# Editing a nanobody against an NAD(P)H-dependent oxidoreductase

The starting design is a 118-residue nanobody that sits against an NAD(P)H-dependent oxidoreductase using its CDR loops and part of its framework. Structures and outcomes here are computed rather than measured, with each effect reflecting how a model rates the interface it predicts.

Target sequence: MAHNILIAYFSASGVTAHAAQAMADAVGADLFEIRPQQPYTAADLDWRNKQSRSSREMTDPDARPAMAAPAPDLAGYDTVFVGFPIWWGVEPRVVDTFLDSCDFTGKTLIPFATSGGSGMPYAQNHLQTTYPALPWRTGARVGIDDAAAWAQRALQG

Starting nanobody: QVQLQESGGGLVQAGGSLRLSCTTSGFTDSILLLSWFRQAPGEEREFVGRIYVINDDTRYADSVKGRFTISRDNAKNTFYLQMNSLKTEDTAVYYCAAYSGYSGEFYWGQGTQVTVSS

Folding the sequences together gives this model.
Amino acid sequence: MAHNILIAYFSASGVTAHAAQAMADAVGADLFEIRPQQPYTAADLDWRNKQSRSSREMTDPDARPAMAAPAPDLAGYDTVFVGFPIWWGVEPRVVDTFLDSCDFTGKTLIPFATSGGSGMPYAQNHLQTTYPALPWRTGARVGIDDAAAWAQRALQG
Amino acid sequence: QVQLQESGGGLVQAGGSLRLSCTTSGFTDSILLLSWFRQAPGEEREFVGRIYVINDDTRYADSVKGRFTISRDNAKNTFYLQMNSLKTEDTAVYYCAAYSGYSGEFYWGQGTQVTVSS
């Protein structure tokens, strides 16, 4: 059944997926998993290796890893949540691939992060600076325990 | 665990300059990026700029671009915010922060007050 709310998310470890599901159940949203065409291996995620795939992607502002599936048509949605773990203080670059691929005209776009604690203001600023024309609203870091309640509050604003 | 301490804040006249320092300690090999933020009374904490440790690539907020410069001294585990052509709207508490690849978290200093008088 179509709803006014989409939750798009990238999840490396499953934590973001868990939070996104809880949010979707609470607000009646559809889910879209932002999946890289090439899944990340443990070696790809090794931040200690400056040459790992994630390290190279996060130090290149133009990196846009391909998605495994195209983003859905946003015509039926008024609000889009975009969820991710924080990598290097910001969104993983495959999230930027999703953002590049959609038309957000007339929408409300709300980011959420499942890691990075007090770093959400940094990630929010990065999103807004990278995509200044997108219809951003202030997002938050969410935990599994509070993601559902936060999503309900975020829709009221 | 990464620990940060700011210094160098104070009172300065508009048009003046000030250099803030941030000394890092603890598990410093885990740091992937270093950043400055500021917070004026009643406002949200605002991004000022950051530097990537791996390649010294910098980025600045539009409001400070061309006036503020971040640099590092790896031998001293210290990074700096050089603030030139200061304006009264630059008045804020300035915080340094480090992002740890080990924990996936930011660590924050206690803040240092910068006051720019007209």

Numbering runs sequentially along each chain and follows no antibody scheme. In CDR1, S30, L32 and L33 cover a patch formed by target W47, W88 and Y122. In CDR2, Y52 and I54 also meet target W88. CDR3 stretches from target W47, past I86 to G89, to the glycine-rich segment around G116. From the framework, F37 and F47 rest on target Y122, and W108 hydrogen-bonds to target S118.

Each variant is built on, and compared with, the best design so far, called the baseline.

## Around target W47 and W88

R59->Q + Y102->R, in CDR2 and CDR3, sharply reduces predicted binding. In the baseline, binder R59 only grazes target H126 and T129, while Y102 lies against target W47. The variant cannot be placed reliably, so its contacts are unknown. An arginine at 102 may be repelled by nearby target R48, but the effects of the two edits cannot be separated.

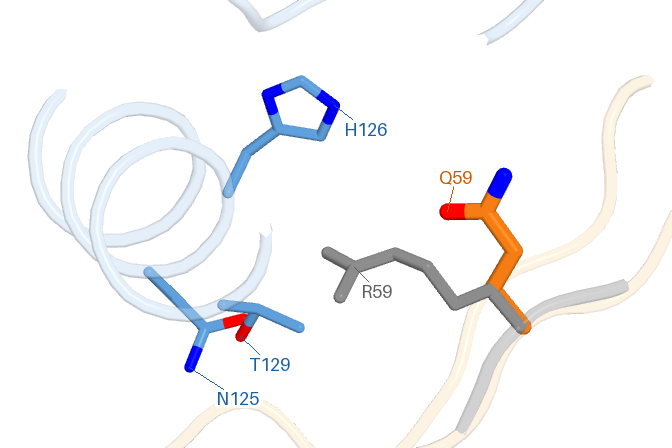
R59->Q, laid onto the baseline pose near target N125, H126 and T129, with the old side chain gray, the new one orange and target residues blue. Only one of the repeated predictions is pictured each time, with dashes for its possible hydrogen bonds; only those that persist from model to model count as bonds in the text.

With S35->Y + G101->I, computed binding goes down. S35 in CDR1 sits at the fringe of target Y122, and the backbone of G101 in CDR3 hydrogen-bonds to target W47. No dependable pose emerges for the variant. Both edits put bulk where there was little, so crowding is a plausible cause.

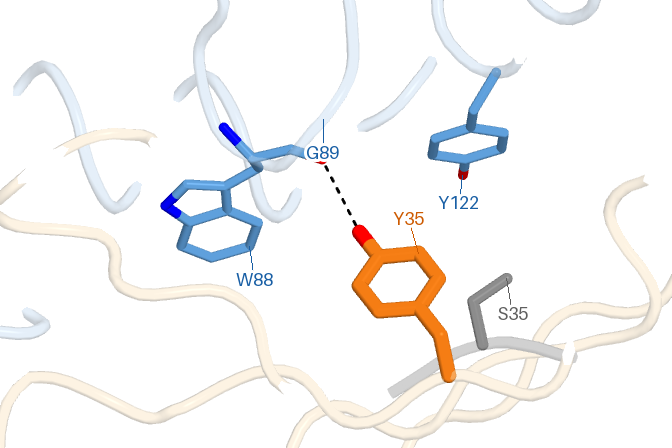
S35->Y beside target W88, G89 and Y122.

The CDR3 edit Y99->I is predicted to be strongly deleterious. The tyrosine nestles against target I86, W88 and G89 and hydrogen-bonds to the backbone of I86 and W88. The model is unsure where the variant sits, but isoleucine is shorter and lacks a hydroxyl, so it probably cannot reproduce that fit.

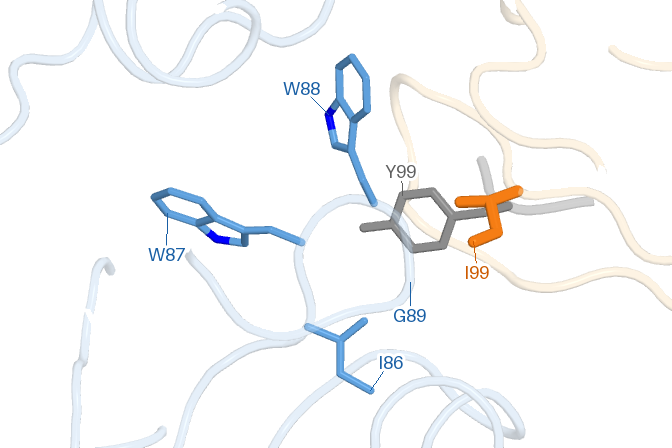
Y99->I with target I86, W87, W88 and G89.

Predicted affinity rises with Y52->L + Y102->E, and this variant becomes the baseline. In CDR2, Y52 had hydrogen-bonded to the backbone of target M58 and touched T59 and W88, whereas leucine makes no lasting contact. In CDR3, E102 still leans on target W47 and adds a salt bridge to R48. Elsewhere, binder R50 gains a hydrogen bond to target Y122, and binder I54 reaches target T59. The new charge pair is an appealing explanation, though the smaller residue at 52 may also let its neighbours settle.

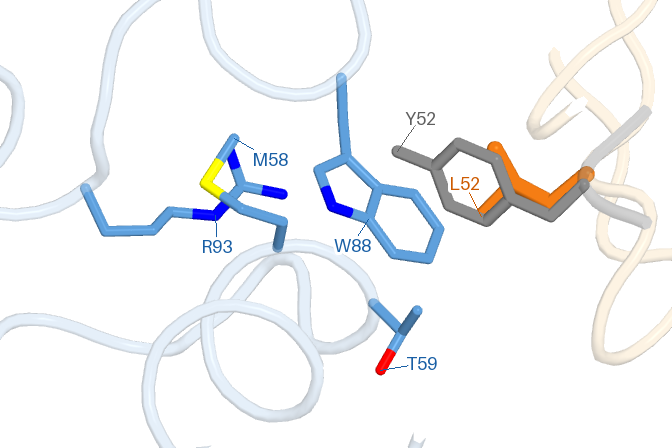
Y52->L among target M58, T59, W88 and R93.

## Target Y122 and its surroundings

G104->P + F106->Q, both in CDR3, makes the nanobody far less likely to bind, by the model. G104 only brushes target G116, while F106 lies across target G89, G119 and Y122. Glycines leave backbone exposed for a flat ring to cover, which glutamine would do poorly, and proline may distort the loop. Without a trustworthy pose, either remains possible.

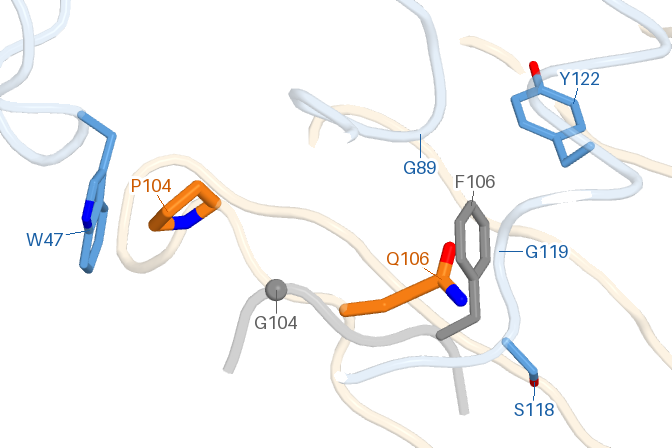
G104->P + F106->Q with target W47, G89, S118, G119 and Y122.

For the CDR2 pair R50->K + I54->L, predicted affinity falls steeply. Binder R50 rests on target Y122 and hydrogen-bonds to it, and binder I54 touches target K50 and T59. The variant's placement is uncertain. Both edits look conservative, yet lysine lacks arginine's flat guanidinium group and leucine branches differently from isoleucine, so exact shape may matter at one or both sites.

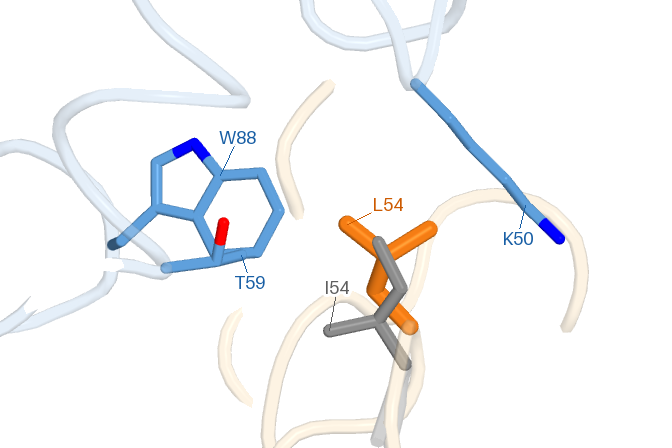
I54->L near target K50, T59 and W88.

F106->Y improves predicted binding and is carried into the baseline. This CDR3 ring now meets target G116 and G119, giving up G89 and Y122. Other contacts shift too: binder F37 reaches target G119, binder F47 reaches target P121, and binder E105 hydrogen-bonds to the backbone of target G116. Hydrogen bonds from binder R59 to target N125 and from binder W108 to target S118 are lost. The added hydroxyl shows no hydrogen bond of its own to the target, so the benefit may come from a small reseating of the interface.

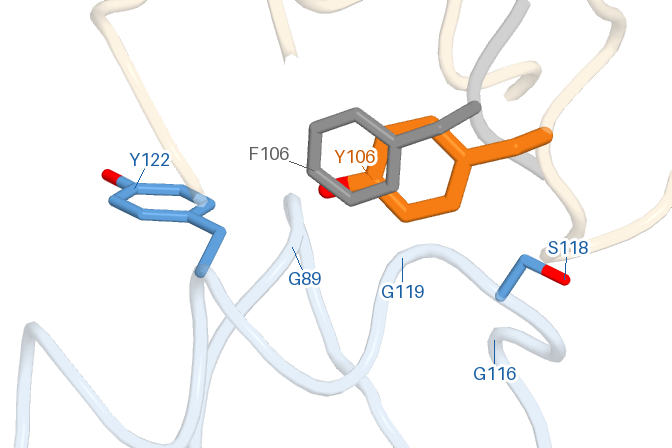
F106->Y with target G89, G116, S118, G119 and Y122.

## The target's aromatic residues and neighbouring backbone

L32->R + E102->D sends computed binding far down. L32 in CDR1 contacts target W47 and W88, and E102 in CDR3 touches W47 while pairing with target R48. The model settles on no clear arrangement for the variant. Arginine would bring charge into a hydrophobic patch, and aspartate keeps its charge but may be too short for the salt bridge.

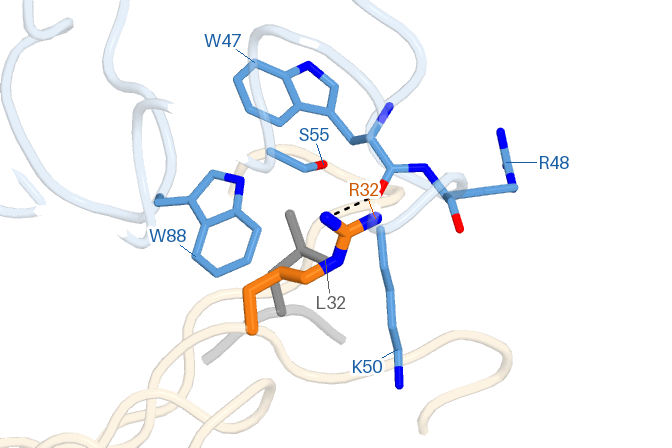
L32->R among target W47, R48, K50, S55 and W88.

After Y106->L, predicted binding is greatly reduced. The CDR3 tyrosine lies on target G116 and G119, and where leucine would lie is unresolved. Since both phenylalanine and tyrosine support a modelled interface, this position seems to need a flat ring, with hydrophobicity alone falling short.

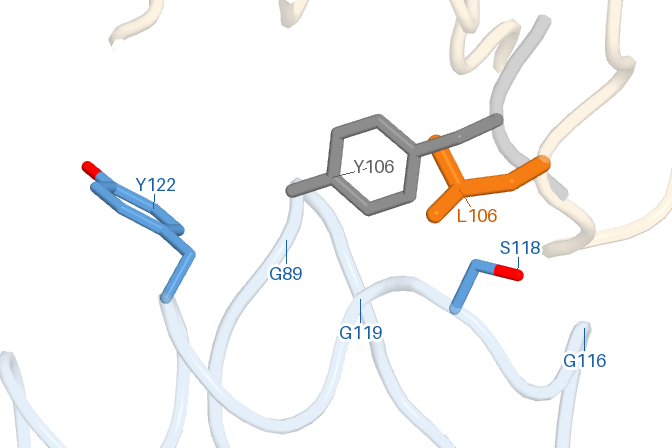
Y106->L beside target G89, G116, S118, G119 and Y122.

Y99->M + Y106->Q is predicted to be highly deleterious. It removes the CDR3 rings that cover target I86, W88 and G89 on one side and G116 and G119 on the other, and no credible pose remains. Flexible side chains appear to be poor substitutes, in line with the earlier losses from isoleucine at 99 and leucine at 106.

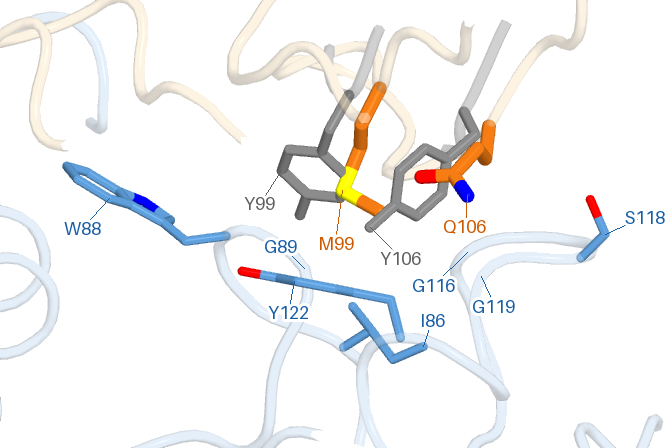
Y99->M + Y106->Q with target I86, W88, G89, G116 and G119.

G101->Y causes a large fall in predicted affinity. The glycine hydrogen-bonds to target W47 through its backbone, and the variant yields no reliable contacts to compare. Tyrosine has the same backbone groups, so the likelier problem is its bulk or a change in CDR3 shape. That reading also fits the earlier variant containing isoleucine here.

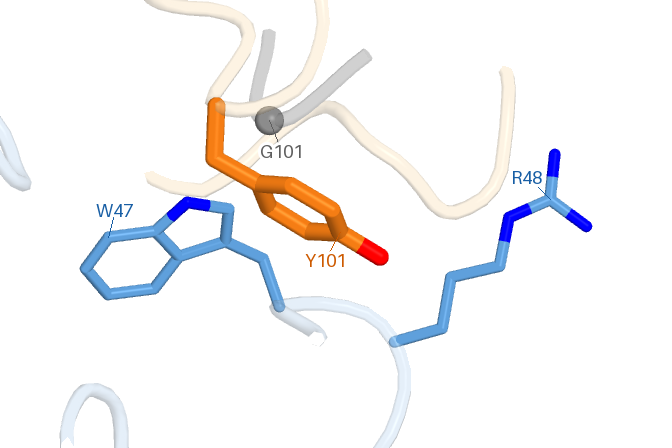
G101->Y next to target W47 and R48.

With L33->P + R50->Y, the model finds binding much less likely. L33 in CDR1 touches target W88, and R50 in CDR2 hydrogen-bonds to target Y122. Proline removes a backbone hydrogen-bond donor and may bend CDR1, while tyrosine cannot mimic arginine's charge and flexibility. The variant's pose is too uncertain to tell which matters.

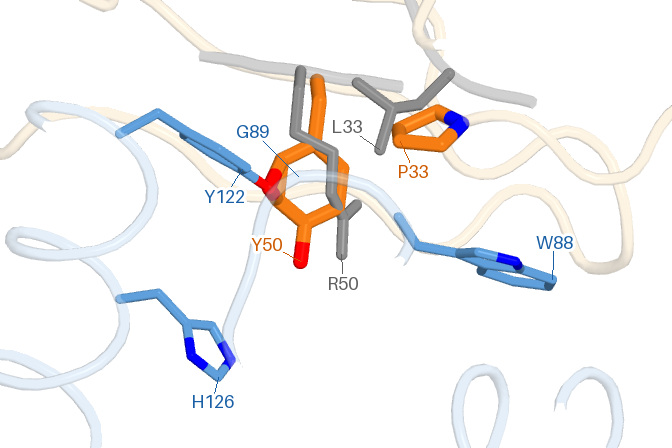
L33->P + R50->Y near target W88, G89, Y122 and H126.

Y99->F + E102->Y, within CDR3, reduces predicted binding by a wide margin. F99 still sits against target I86, W88 and G89, but without the hydroxyl it loses the hydrogen bonds to their backbone. Y102, the starting residue restored, only skims target W47 and cannot form the salt bridge to R48. A new backbone hydrogen bond between binder G104 and target G116 does not compensate. The lost polar contacts probably matter, although their separate shares are unknown.

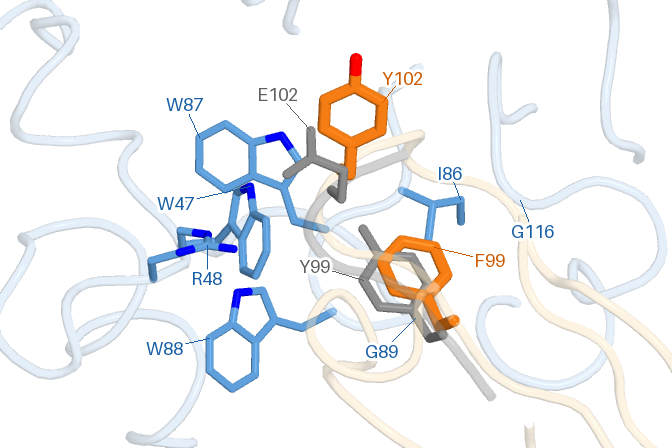
Y99->F + E102->Y with target W47, R48, I86, W88, G89 and G116.

## The edges of the site

For R59->V + E105->H, computed binding goes down sharply. R59 in CDR2 has no persistent target contact in this baseline. E105 in CDR3 touches target S115, hydrogen-bonds to the backbone of G116 and forms a salt bridge with R141. Losing that negative charge is the more obvious suspect, but the variant cannot be positioned with confidence and neither edit is tested alone.

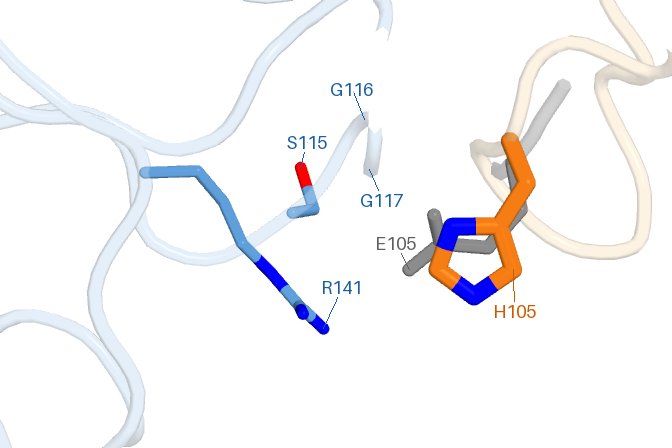
E105->H beside target S115, G116, G117 and R141.

The CDR1 edit L32->Y is predicted to be severely deleterious. Leucine fits against target W47 and W88, and the model offers no firm placement for tyrosine. An aromatic ring might seem a natural partner for tryptophans, but this result and the earlier arginine variant suggest that a larger, more polar side chain fits poorly.

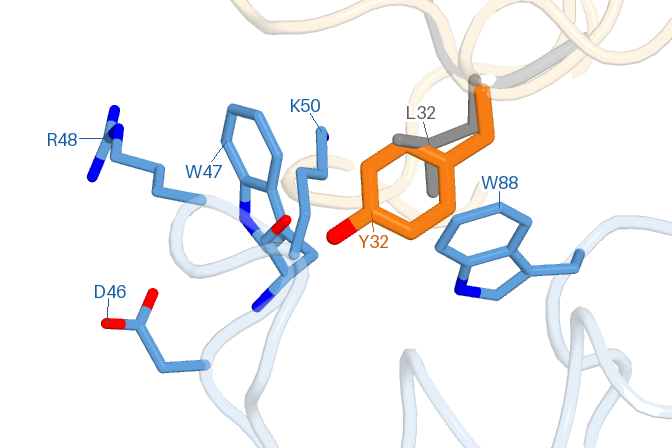
L32->Y, laid onto the baseline pose near target D46, W47, R48, K50 and W88.

With L52->K + G104->P, predicted affinity falls a long way. L52 in CDR2 hardly reaches target W88, and G104 in CDR3 only grazes target S115 and G116. These faint contacts do not explain the loss, and the variant's own are undetermined. Both variants with proline at 104 fare badly, hinting that the loop needs glycine's freedom, though each carries another edit.

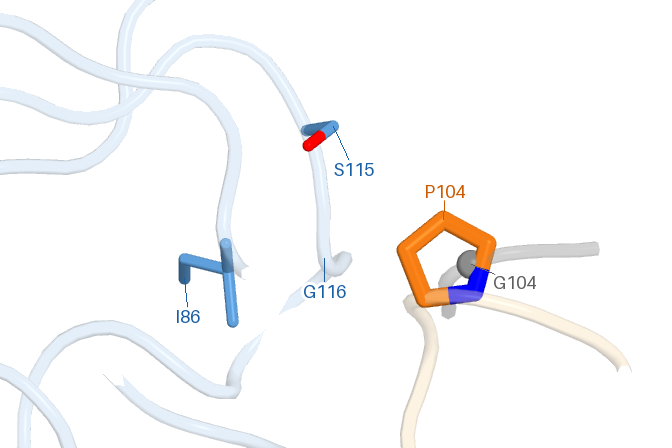
G104->P near target I86, S115 and G116.

## The interface as a whole

The best design carries Y52->L + Y102->E + F106->Y. Its predicted binding is greatly improved over the start, and the model has moderate confidence in its interface.

Final nanobody: QVQLQESGGGLVQAGGSLRLSCTTSGFTDSILLLSWFRQAPGEEREFVGRILVINDDTRYADSVKGRFTISRDNAKNTFYLQMNSLKTEDTAVYYCAAYSGESGEYYWGQGTQVTVSS

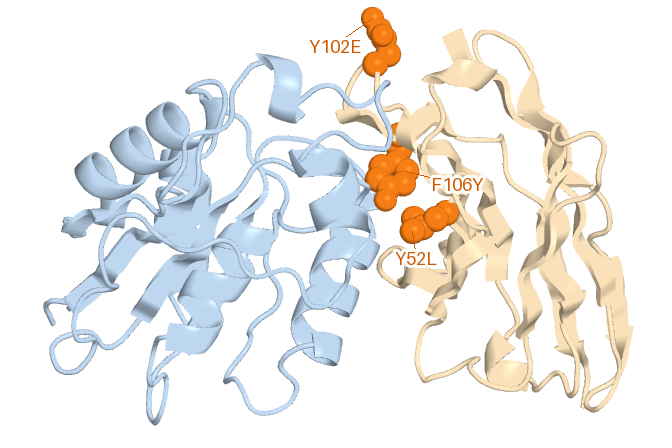
The final complex, with the target pale blue, the binder pale orange and side chains that differ from the start as orange spheres.

The predictions favor a binder whose CDR3 lays aromatic rings on exposed target backbone. Tyrosine at 99 both covers and hydrogen-bonds to the loop around target W88, and at 106 tyrosine is preferred to phenylalanine, with leucine far behind. Glutamates at binder 102 and 105 pair with target R48 and R141, though the evidence for each comes from combined edits.

Around this core, the favored design keeps leucines at 32 and 33 against the target's tryptophans, and binder R50, F37 and F47 around target Y122. Binder position 52 can do without a ring, at least alongside E102. The predictions argue against non-aromatic residues at binder 99 or 106 and added bulk at 32 or 101, and, less certainly, against proline at 33 or 104 and shortening or neutralizing the paired glutamates.